# Fitting an antibody to a DUF6455 protein

How can one binder suit a surface that mixes oily and charged groups? The site on this DUF6455 domain-containing protein from Roseisalinus antarcticus is largely helical, with tryptophans and leucines near lysine, arginine and aspartate. Covering the oily groups can pay off, but burying a charge without a partner has a cost.

Target: MPHYWLTLAMSKRLGADLATAWDDGTLDAETWACTVTECRKCSRPGACRKWLARPQHDMTPPAYCRNAAFLLDLATRQPGGTVAA

Starting antibody Fv: VH: QVKLVESGGGVVQPGRSLRLSCEASGFTSDFHEDHWVRQAPGKGLEWVAVIGLTEDSTYYADSVKGRFTISRDNSKNTVFMQMDSLRAEDTAVYYCHRNNPFDLTGIEYWGQGTLVTVSS VL: DIQMTQSPSTLSASVGDRVTITCRASQFIRDYLAWYQQKPGKAPKLLIYKASSLKSGVPSRFSGSGSETHFTLTISSLQPDDVATYYCQEDLLFPYTFGQGTKVEIK

A model of the two together, with the target as the first chain:
Amino acid sequence: MPHYWLTLAMSKRLGADLATAWDDGTLDAETWACTVTECRKCSRPGACRKWLARPQHDMTPPAYCRNAAFLLDLATRQPGGTVAA
Amino acid sequence: QVKLVESGGGVVQPGRSLRLSCEASGFTSDFHEDHWVRQAPGKGLEWVAVIGLTEDSTYYADSVKGRFTISRDNSKNTVFMQMDSLRAEDTAVYYCHRNNPFDLTGIEYWGQGTLVTVSS
Amino acid sequence: DIQMTQSPSTLSASVGDRVTITCRASQFIRDYLAWYQQKPGKAPKLLIYKASSLKSGVPSRFSGSGSETHFTLTISSLQPDDVATYYCQEDLLFPYTFGQGTKVEIK
């Protein structure tokens, strides 16, 4: 159960602009379901929850995060080239 | 045109059950999260539960975990909350809240609430 | 869980005054903070999302600022229609916690 919400929280923490990706078609319901499914394959949900709760600004996701490359790619595609901190 | 309408509130004794419904109309997208938010009389807002894009994507506040179950039937455009083992502290107005988790500027709507009173 | 603390609990001001409400999070939440307005007997209404983005249709006298753990909602010139209770809410990590509310009144 926590994987859906961990995926969403990780997206937010990494600065992925899900709204822009949704609007331009990079992200749709099927792609999001696949992203959550990748998170369900992760054996480290407890560590992920702890990482998300830490007071840090580090944009480097945990090495075990299966969605890291996808979410960081979304973060760099924002219109105007702005990357969320 | 777009609206959320809650129903199923009422007065019940402690330990009993109620099922809340939130009927959605006028929405053109199935891409949304649905939340229940409650407000005890004279108190602030308390987030209660969410159901995400899939029916098994649920999360609960600790105060209701194990007693409340949120569900959704997209064919009926309706969100439910089954409330079991009700306690006096569950007395509140229960709001249905729908948003797009990726675009808060687009879909963000509240119902007008339904009152649940748990008393002897 | 993340604790959200609002200040002040009640605020009394004159029409035209600048009003500032603060919200502190017990953990870093970046800019995942929303502000809601609630009038008696009504559902909450979203004013500000992502700490500083104004919801469409909300008067421009409302603004939000802050990041990390300290956030403010400002009403640049208080109007009678702004009499309400205001709540902040974090939406980074469940449970999405509300602040306790700030009641704004006209003197």

Every structure and binding effect here is predicted by computation, not measured. H: and L: mark the antibody's heavy and light chains, each numbered sequentially, and unprefixed residues belong to the target. Each candidate is compared with the baseline, the best design so far.

## H:Phe102→Tyr

Q: In CDR-H3, H:Phe102 packs against Leu8, Leu18, Trp22, Leu27 and Trp32. What does adding a hydroxyl do?

A: The candidate ranks worse and is dropped. Tyrosine lies against Lys12, Ala16 and Asp17 instead, suggesting that the hydrophobic patch accommodates a polar tip poorly.

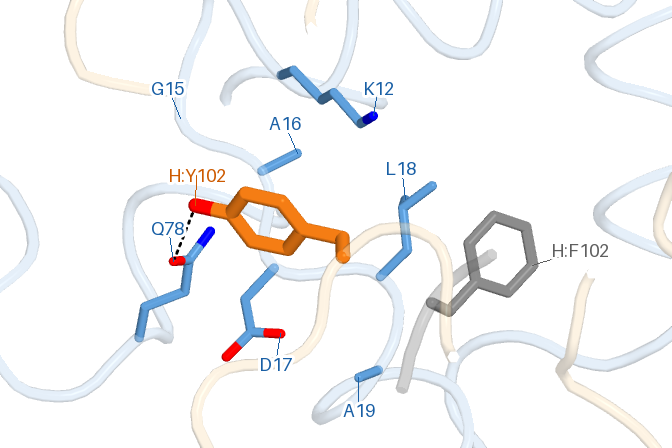
H:Phe102→Tyr near Lys12, Ala16 and Asp17, with the old side chain gray, the new one orange and target residues blue. These views use one predicted model apiece and draw its polar contacts as dashes; some don't hold up in repeat predictions, and the text doesn't count them.

## H:Ser57→Asp

Q: H:Ser57 in CDR-H2 rests on Tyr4. How does a negative charge fare here?

A: It is predicted to strengthen binding, and this candidate becomes the baseline. Aspartate keeps the Tyr4 contact and forms a salt bridge with Arg40, a plausible source of the gain.

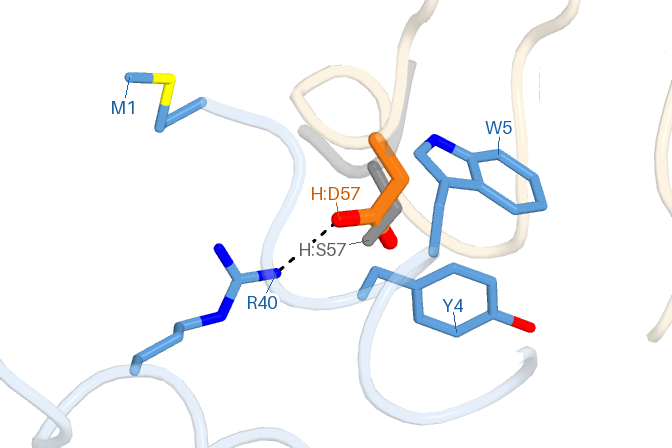
H:Ser57→Asp with Tyr4, Trp5 and Arg40.

## L:Phe28→Tyr

Q: In the baseline, L:Phe28 of CDR-L1 touches Arg13 and His57. Does a hydroxyl matter on this ring?

A: The two rank about level, so the baseline stays. Tyrosine touches the same residues, and its hydroxyl apparently adds little.

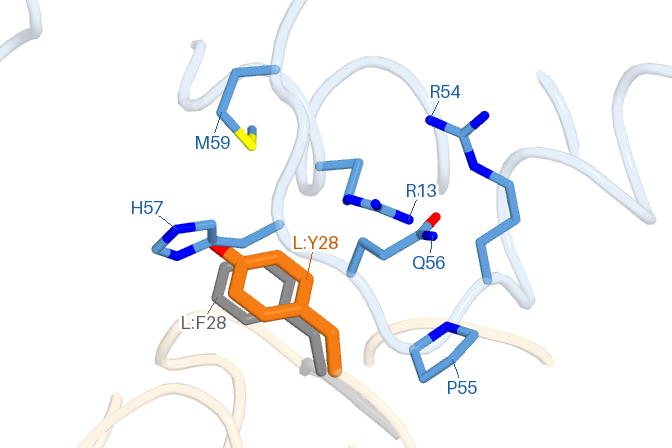
L:Phe28→Tyr with Arg13, Pro55 and His57.

## L:Tyr32→Asn

Q: L:Tyr32, also in CDR-L1, packs against Lys12. What if a small amide replaces it?

A: Predicted binding is essentially unchanged, and tyrosine remains. Asparagine still touches Lys12 and hydrogen-bonds to its backbone, while L:Arg30 loses its bond to the Arg13 backbone. Gain and loss may cancel.

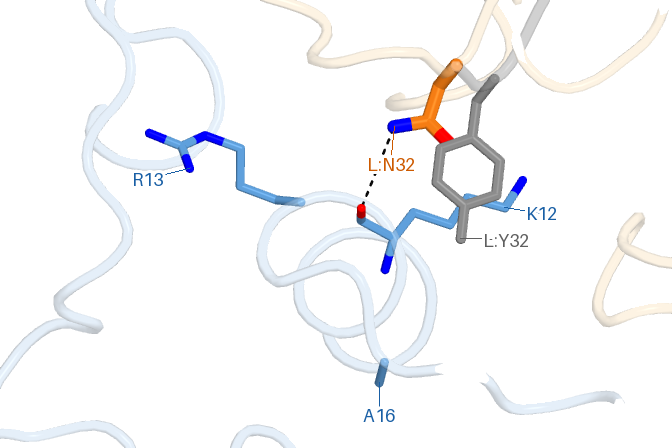
L:Tyr32→Asn with Lys12, Arg13 and Ala16.

## H:Leu53→Ile

Q: H:Leu53 in CDR-H2 leans on Tyr4. Does moving the side chain's branch make a difference?

A: The candidate roughly ties and is not adopted. Isoleucine only grazes Tyr4 and Trp32, so close packing here seems to count for little.

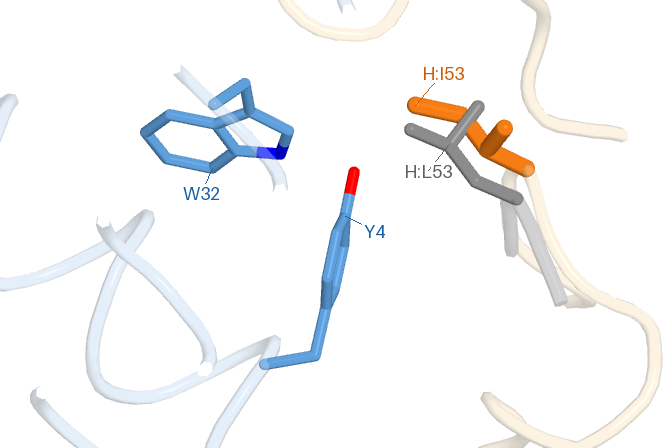
H:Leu53→Ile with Tyr4 and Trp32.

## L:Arg30→Trp

Q: L:Arg30 in CDR-L1 hydrogen-bonds to the backbone of Lys12 and Arg13 and touches Gly15. How does a broad ring compare?

A: It comes out behind in the prediction, so arginine stays. Tryptophan packs against Arg13, Gln56 and His57, which probably cannot repay the lost hydrogen bonds.

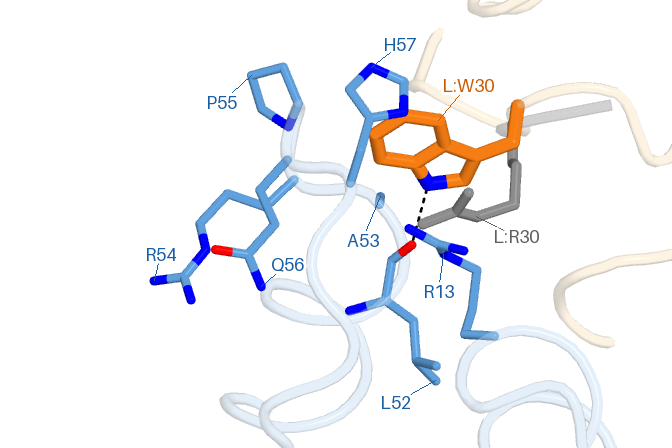
L:Arg30→Trp with Arg13, Gln56 and His57, the old binder laid onto the new pose.

## H:Phe102→Leu

Q: H:Phe102 now contacts Leu18, Ala19, Trp22, Leu27 and Trp32. What happens with a smaller hydrophobe?

A: The candidate is far inferior by the score and is discarded. Leucine touches only Lys12 and Leu18, the pose shifts, and H:Asp57 loses its salt bridge. Together with the tyrosine result, this suggests that the patch needs both a ring's bulk and a nonpolar surface.

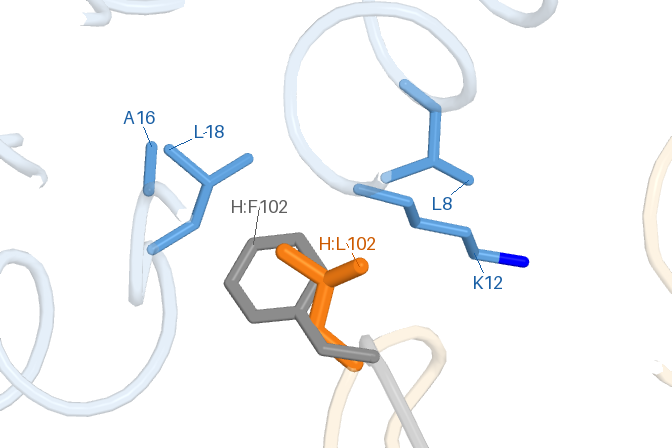
H:Phe102→Leu with Leu8, Lys12 and Leu18, the old binder laid onto the new pose.

## L:Phe94→Lys

Q: L:Phe94 in CDR-L3 lies against Trp5. What does a flexible, charged chain do there?

A: It is predicted to diminish binding and is not kept. Lysine touches Met1 and Trp5, while L:Tyr96 loses its hydrogen bond to Lys12. A nonpolar ring is probably the better partner for Trp5.

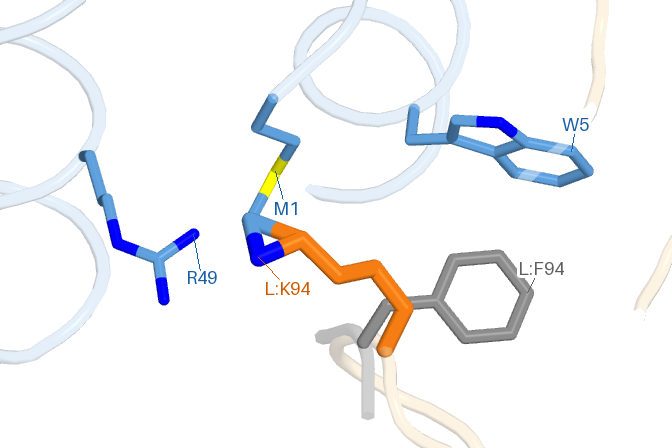
L:Phe94→Lys with Met1, Trp5 and Arg49.

## L:Leu93→Val

Q: Next door, L:Leu93 packs against Leu52. What follows from shortening it?

A: This candidate ranks worse, leaving the baseline in place. Valine touches Met1 but no longer Leu52, presumably for lack of reach.

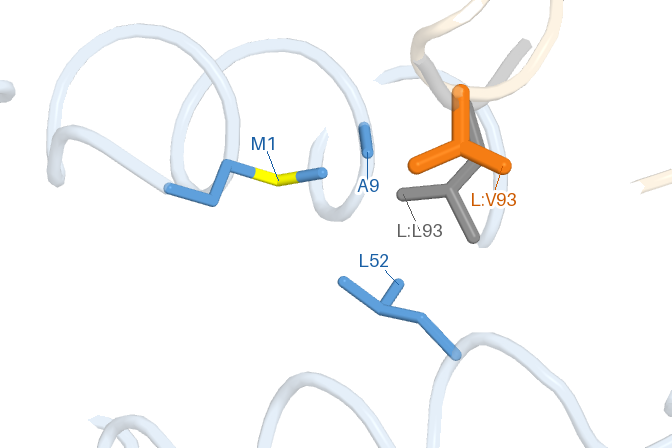
L:Leu93→Val with Met1, Ala9 and Leu52.

## H:Val50→Arg

Q: H:Val50 in CDR-H2 contacts Trp5. How does arginine do in its place?

A: The candidate comes out far behind in the prediction and is dropped. The complex cannot be modelled with confidence, so its contacts are unknown. A long, charged side chain may simply not fit beside Trp5.

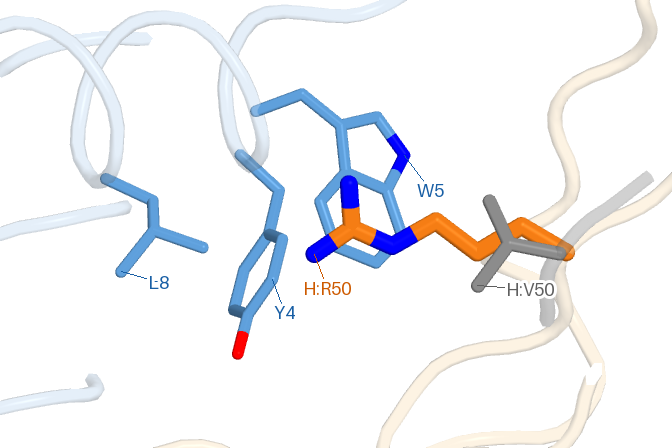
H:Val50→Arg with Tyr4, Trp5 and Leu8, the variant laid onto the earlier design's pose.

## L:Leu93→Tyr

Q: What if L:Leu93, still against Leu52, becomes an aromatic residue?

A: The change is predicted to boost binding and joins the baseline. Tyrosine spans Met1, Ala9, Leu52 and Ala53, and L:Phe94 now touches Met1 too. The larger side chain seems to fill space that leucine and valine leave open.

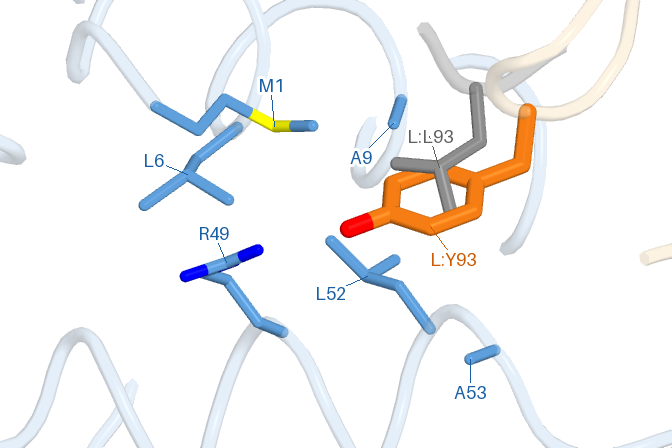
L:Leu93→Tyr with Met1, Ala9, Leu52 and Ala53.

## H:Leu104→Ile

Q: H:Leu104 in CDR-H3 has no consistent contact with the target. What does its isomer do?

A: Isoleucine is superior by the score and is carried forward. It packs against Ala19 and Asp23, perhaps because branching nearer the backbone holds it toward that helix.

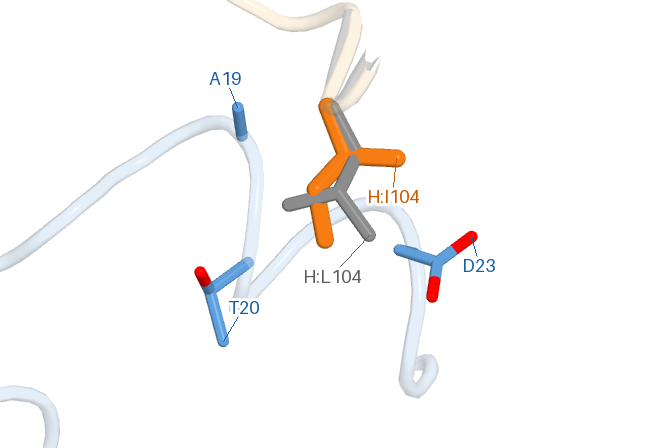
H:Leu104→Ile with Ala19, Thr20 and Asp23.

## H:Asp57→Ser

Q: H:Asp57 now packs against Tyr4 and Trp5, with a backbone hydrogen bond to Trp5. What does restoring serine do?

A: It ranks far worse, so aspartate stays. Serine keeps those same contacts, though H:Ile104 loses touch with Asp23. The Arg40 salt bridge is not seen in this baseline, so the contacts leave the large drop unexplained.

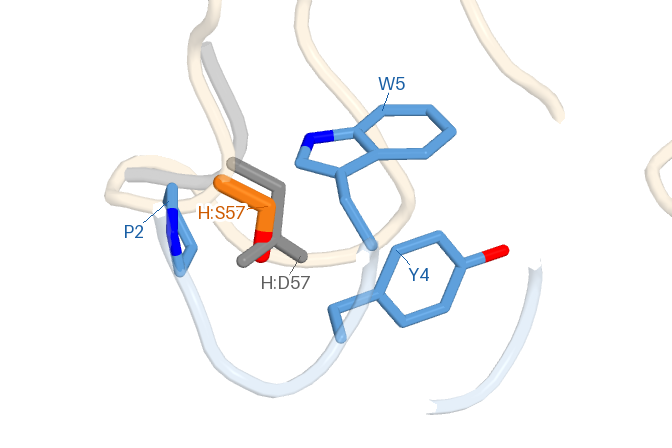
H:Asp57→Ser with Pro2, Tyr4 and Trp5.

## H:Asp56→Tyr

Q: The neighbouring H:Asp56 just brushes Pro2. What comes of trading its charge for a ring?

A: The ranking hardly moves, and the baseline stands. Tyrosine likewise only skims Pro2, so the position probably lies too far out to matter.

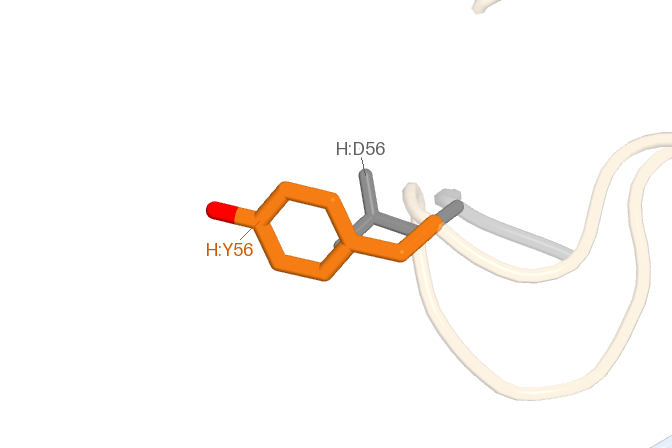
H:Asp56→Tyr, with no target residue close enough to be drawn.

## L:Arg30→Thr

Q: L:Arg30 bonds to the Lys12 and Arg13 backbone and now packs against Gly15 and Met59. How does a short polar residue compare?

A: It is predicted to weaken binding greatly and is rejected. Threonine scarcely reaches Lys12, and H:Asp57 also loses its bond to Trp5. Like tryptophan, it apparently cannot replace arginine's long reach and hydrogen-bonding tip.

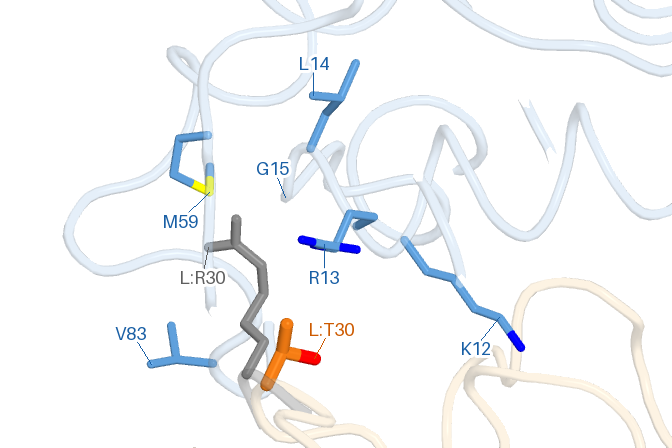
L:Arg30→Thr with Lys12, Arg13, Gly15 and Met59.

## L:Lys50→Asn

Q: L:Lys50 in CDR-L2 forms a salt bridge with Asp17. What is the effect of a neutral amide?

A: The candidate is far inferior by the score, so lysine remains. Asparagine makes no lasting target contact, and H:Asp57 loses its hold on Trp5. The charge pair may help steady the whole interface.

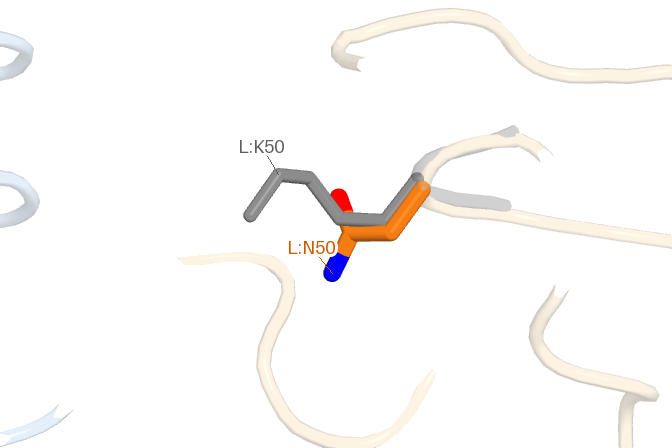
L:Lys50→Asn, the old binder laid onto the new pose, with no target residue close enough to be drawn.

## L:Phe94→His

Q: L:Phe94 now packs against both Met1 and Trp5. How does a smaller, polar ring fare?

A: It comes out far behind in the prediction and is not adopted. Histidine keeps Trp5 but loses Met1, and the bond from H:Asp57 to Trp5 disappears. As with lysine, polarity seems to suit this spot poorly.

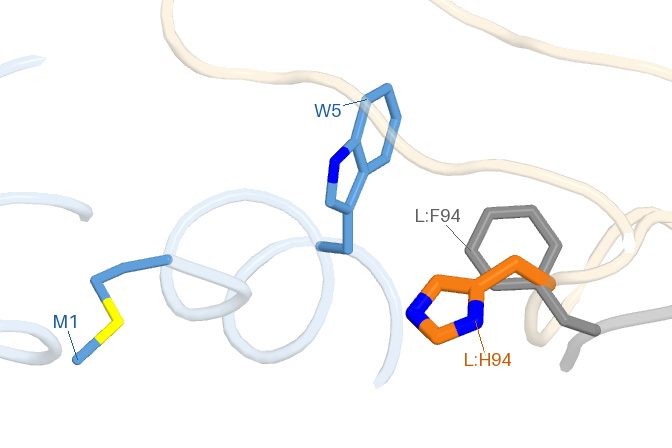
L:Phe94→His with Met1 and Trp5.

## The resulting design

The best design carries H:Ser57→Asp / L:Leu93→Tyr / H:Leu104→Ile. It ranks far better than the start, and its interface is predicted with confidence.

Final sequence: VH: QVKLVESGGGVVQPGRSLRLSCEASGFTSDFHEDHWVRQAPGKGLEWVAVIGLTEDDTYYADSVKGRFTISRDNSKNTVFMQMDSLRAEDTAVYYCHRNNPFDITGIEYWGQGTLVTVSS VL: DIQMTQSPSTLSASVGDRVTITCRASQFIRDYLAWYQQKPGKAPKLLIYKASSLKSGVPSRFSGSGSETHFTLTISSLQPDDVATYYCQEDLYFPYTFGQGTKVEIK

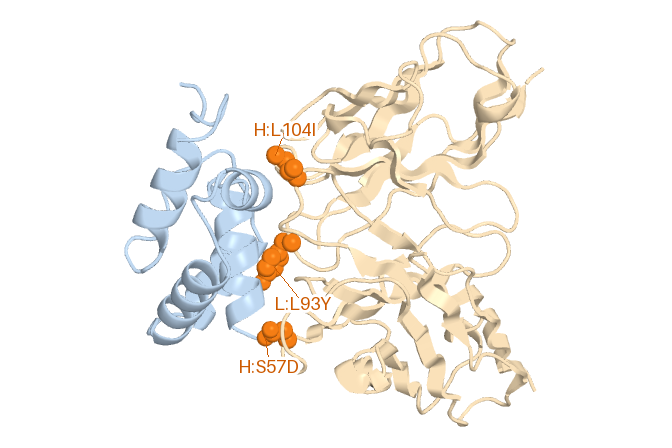
The whole final complex, with the target pale blue, the binder pale orange and the side chains that differ from the start as orange spheres.

## What this target wants

On the hydrophobic surfaces, the predictions favor nonpolar rings: H:Phe102 against Leu18, Trp22, Leu27 and Trp32, and L:Phe94 against Met1 and Trp5. They also favor a large side chain, L:Tyr93, spanning Met1 to Leu52, and the branched H:Ile104 against Ala19 and Asp23.

Among polar residues, they favor the long hydrogen-bond donor L:Arg30 at the Lys12 and Arg13 backbone and the positive L:Lys50 opposite Asp17. H:Asp57 beats serine in both comparisons, although the reason is uncertain. L:Phe28, L:Tyr32, H:Leu53 and H:Asp56 each tolerate the one change tried.

The predictions argue against shrinking H:Phe102 or L:Leu93, adding polarity at H:Phe102 or L:Phe94, replacing the compact H:Val50 with arginine, and giving up the polar contacts of L:Arg30 or L:Lys50.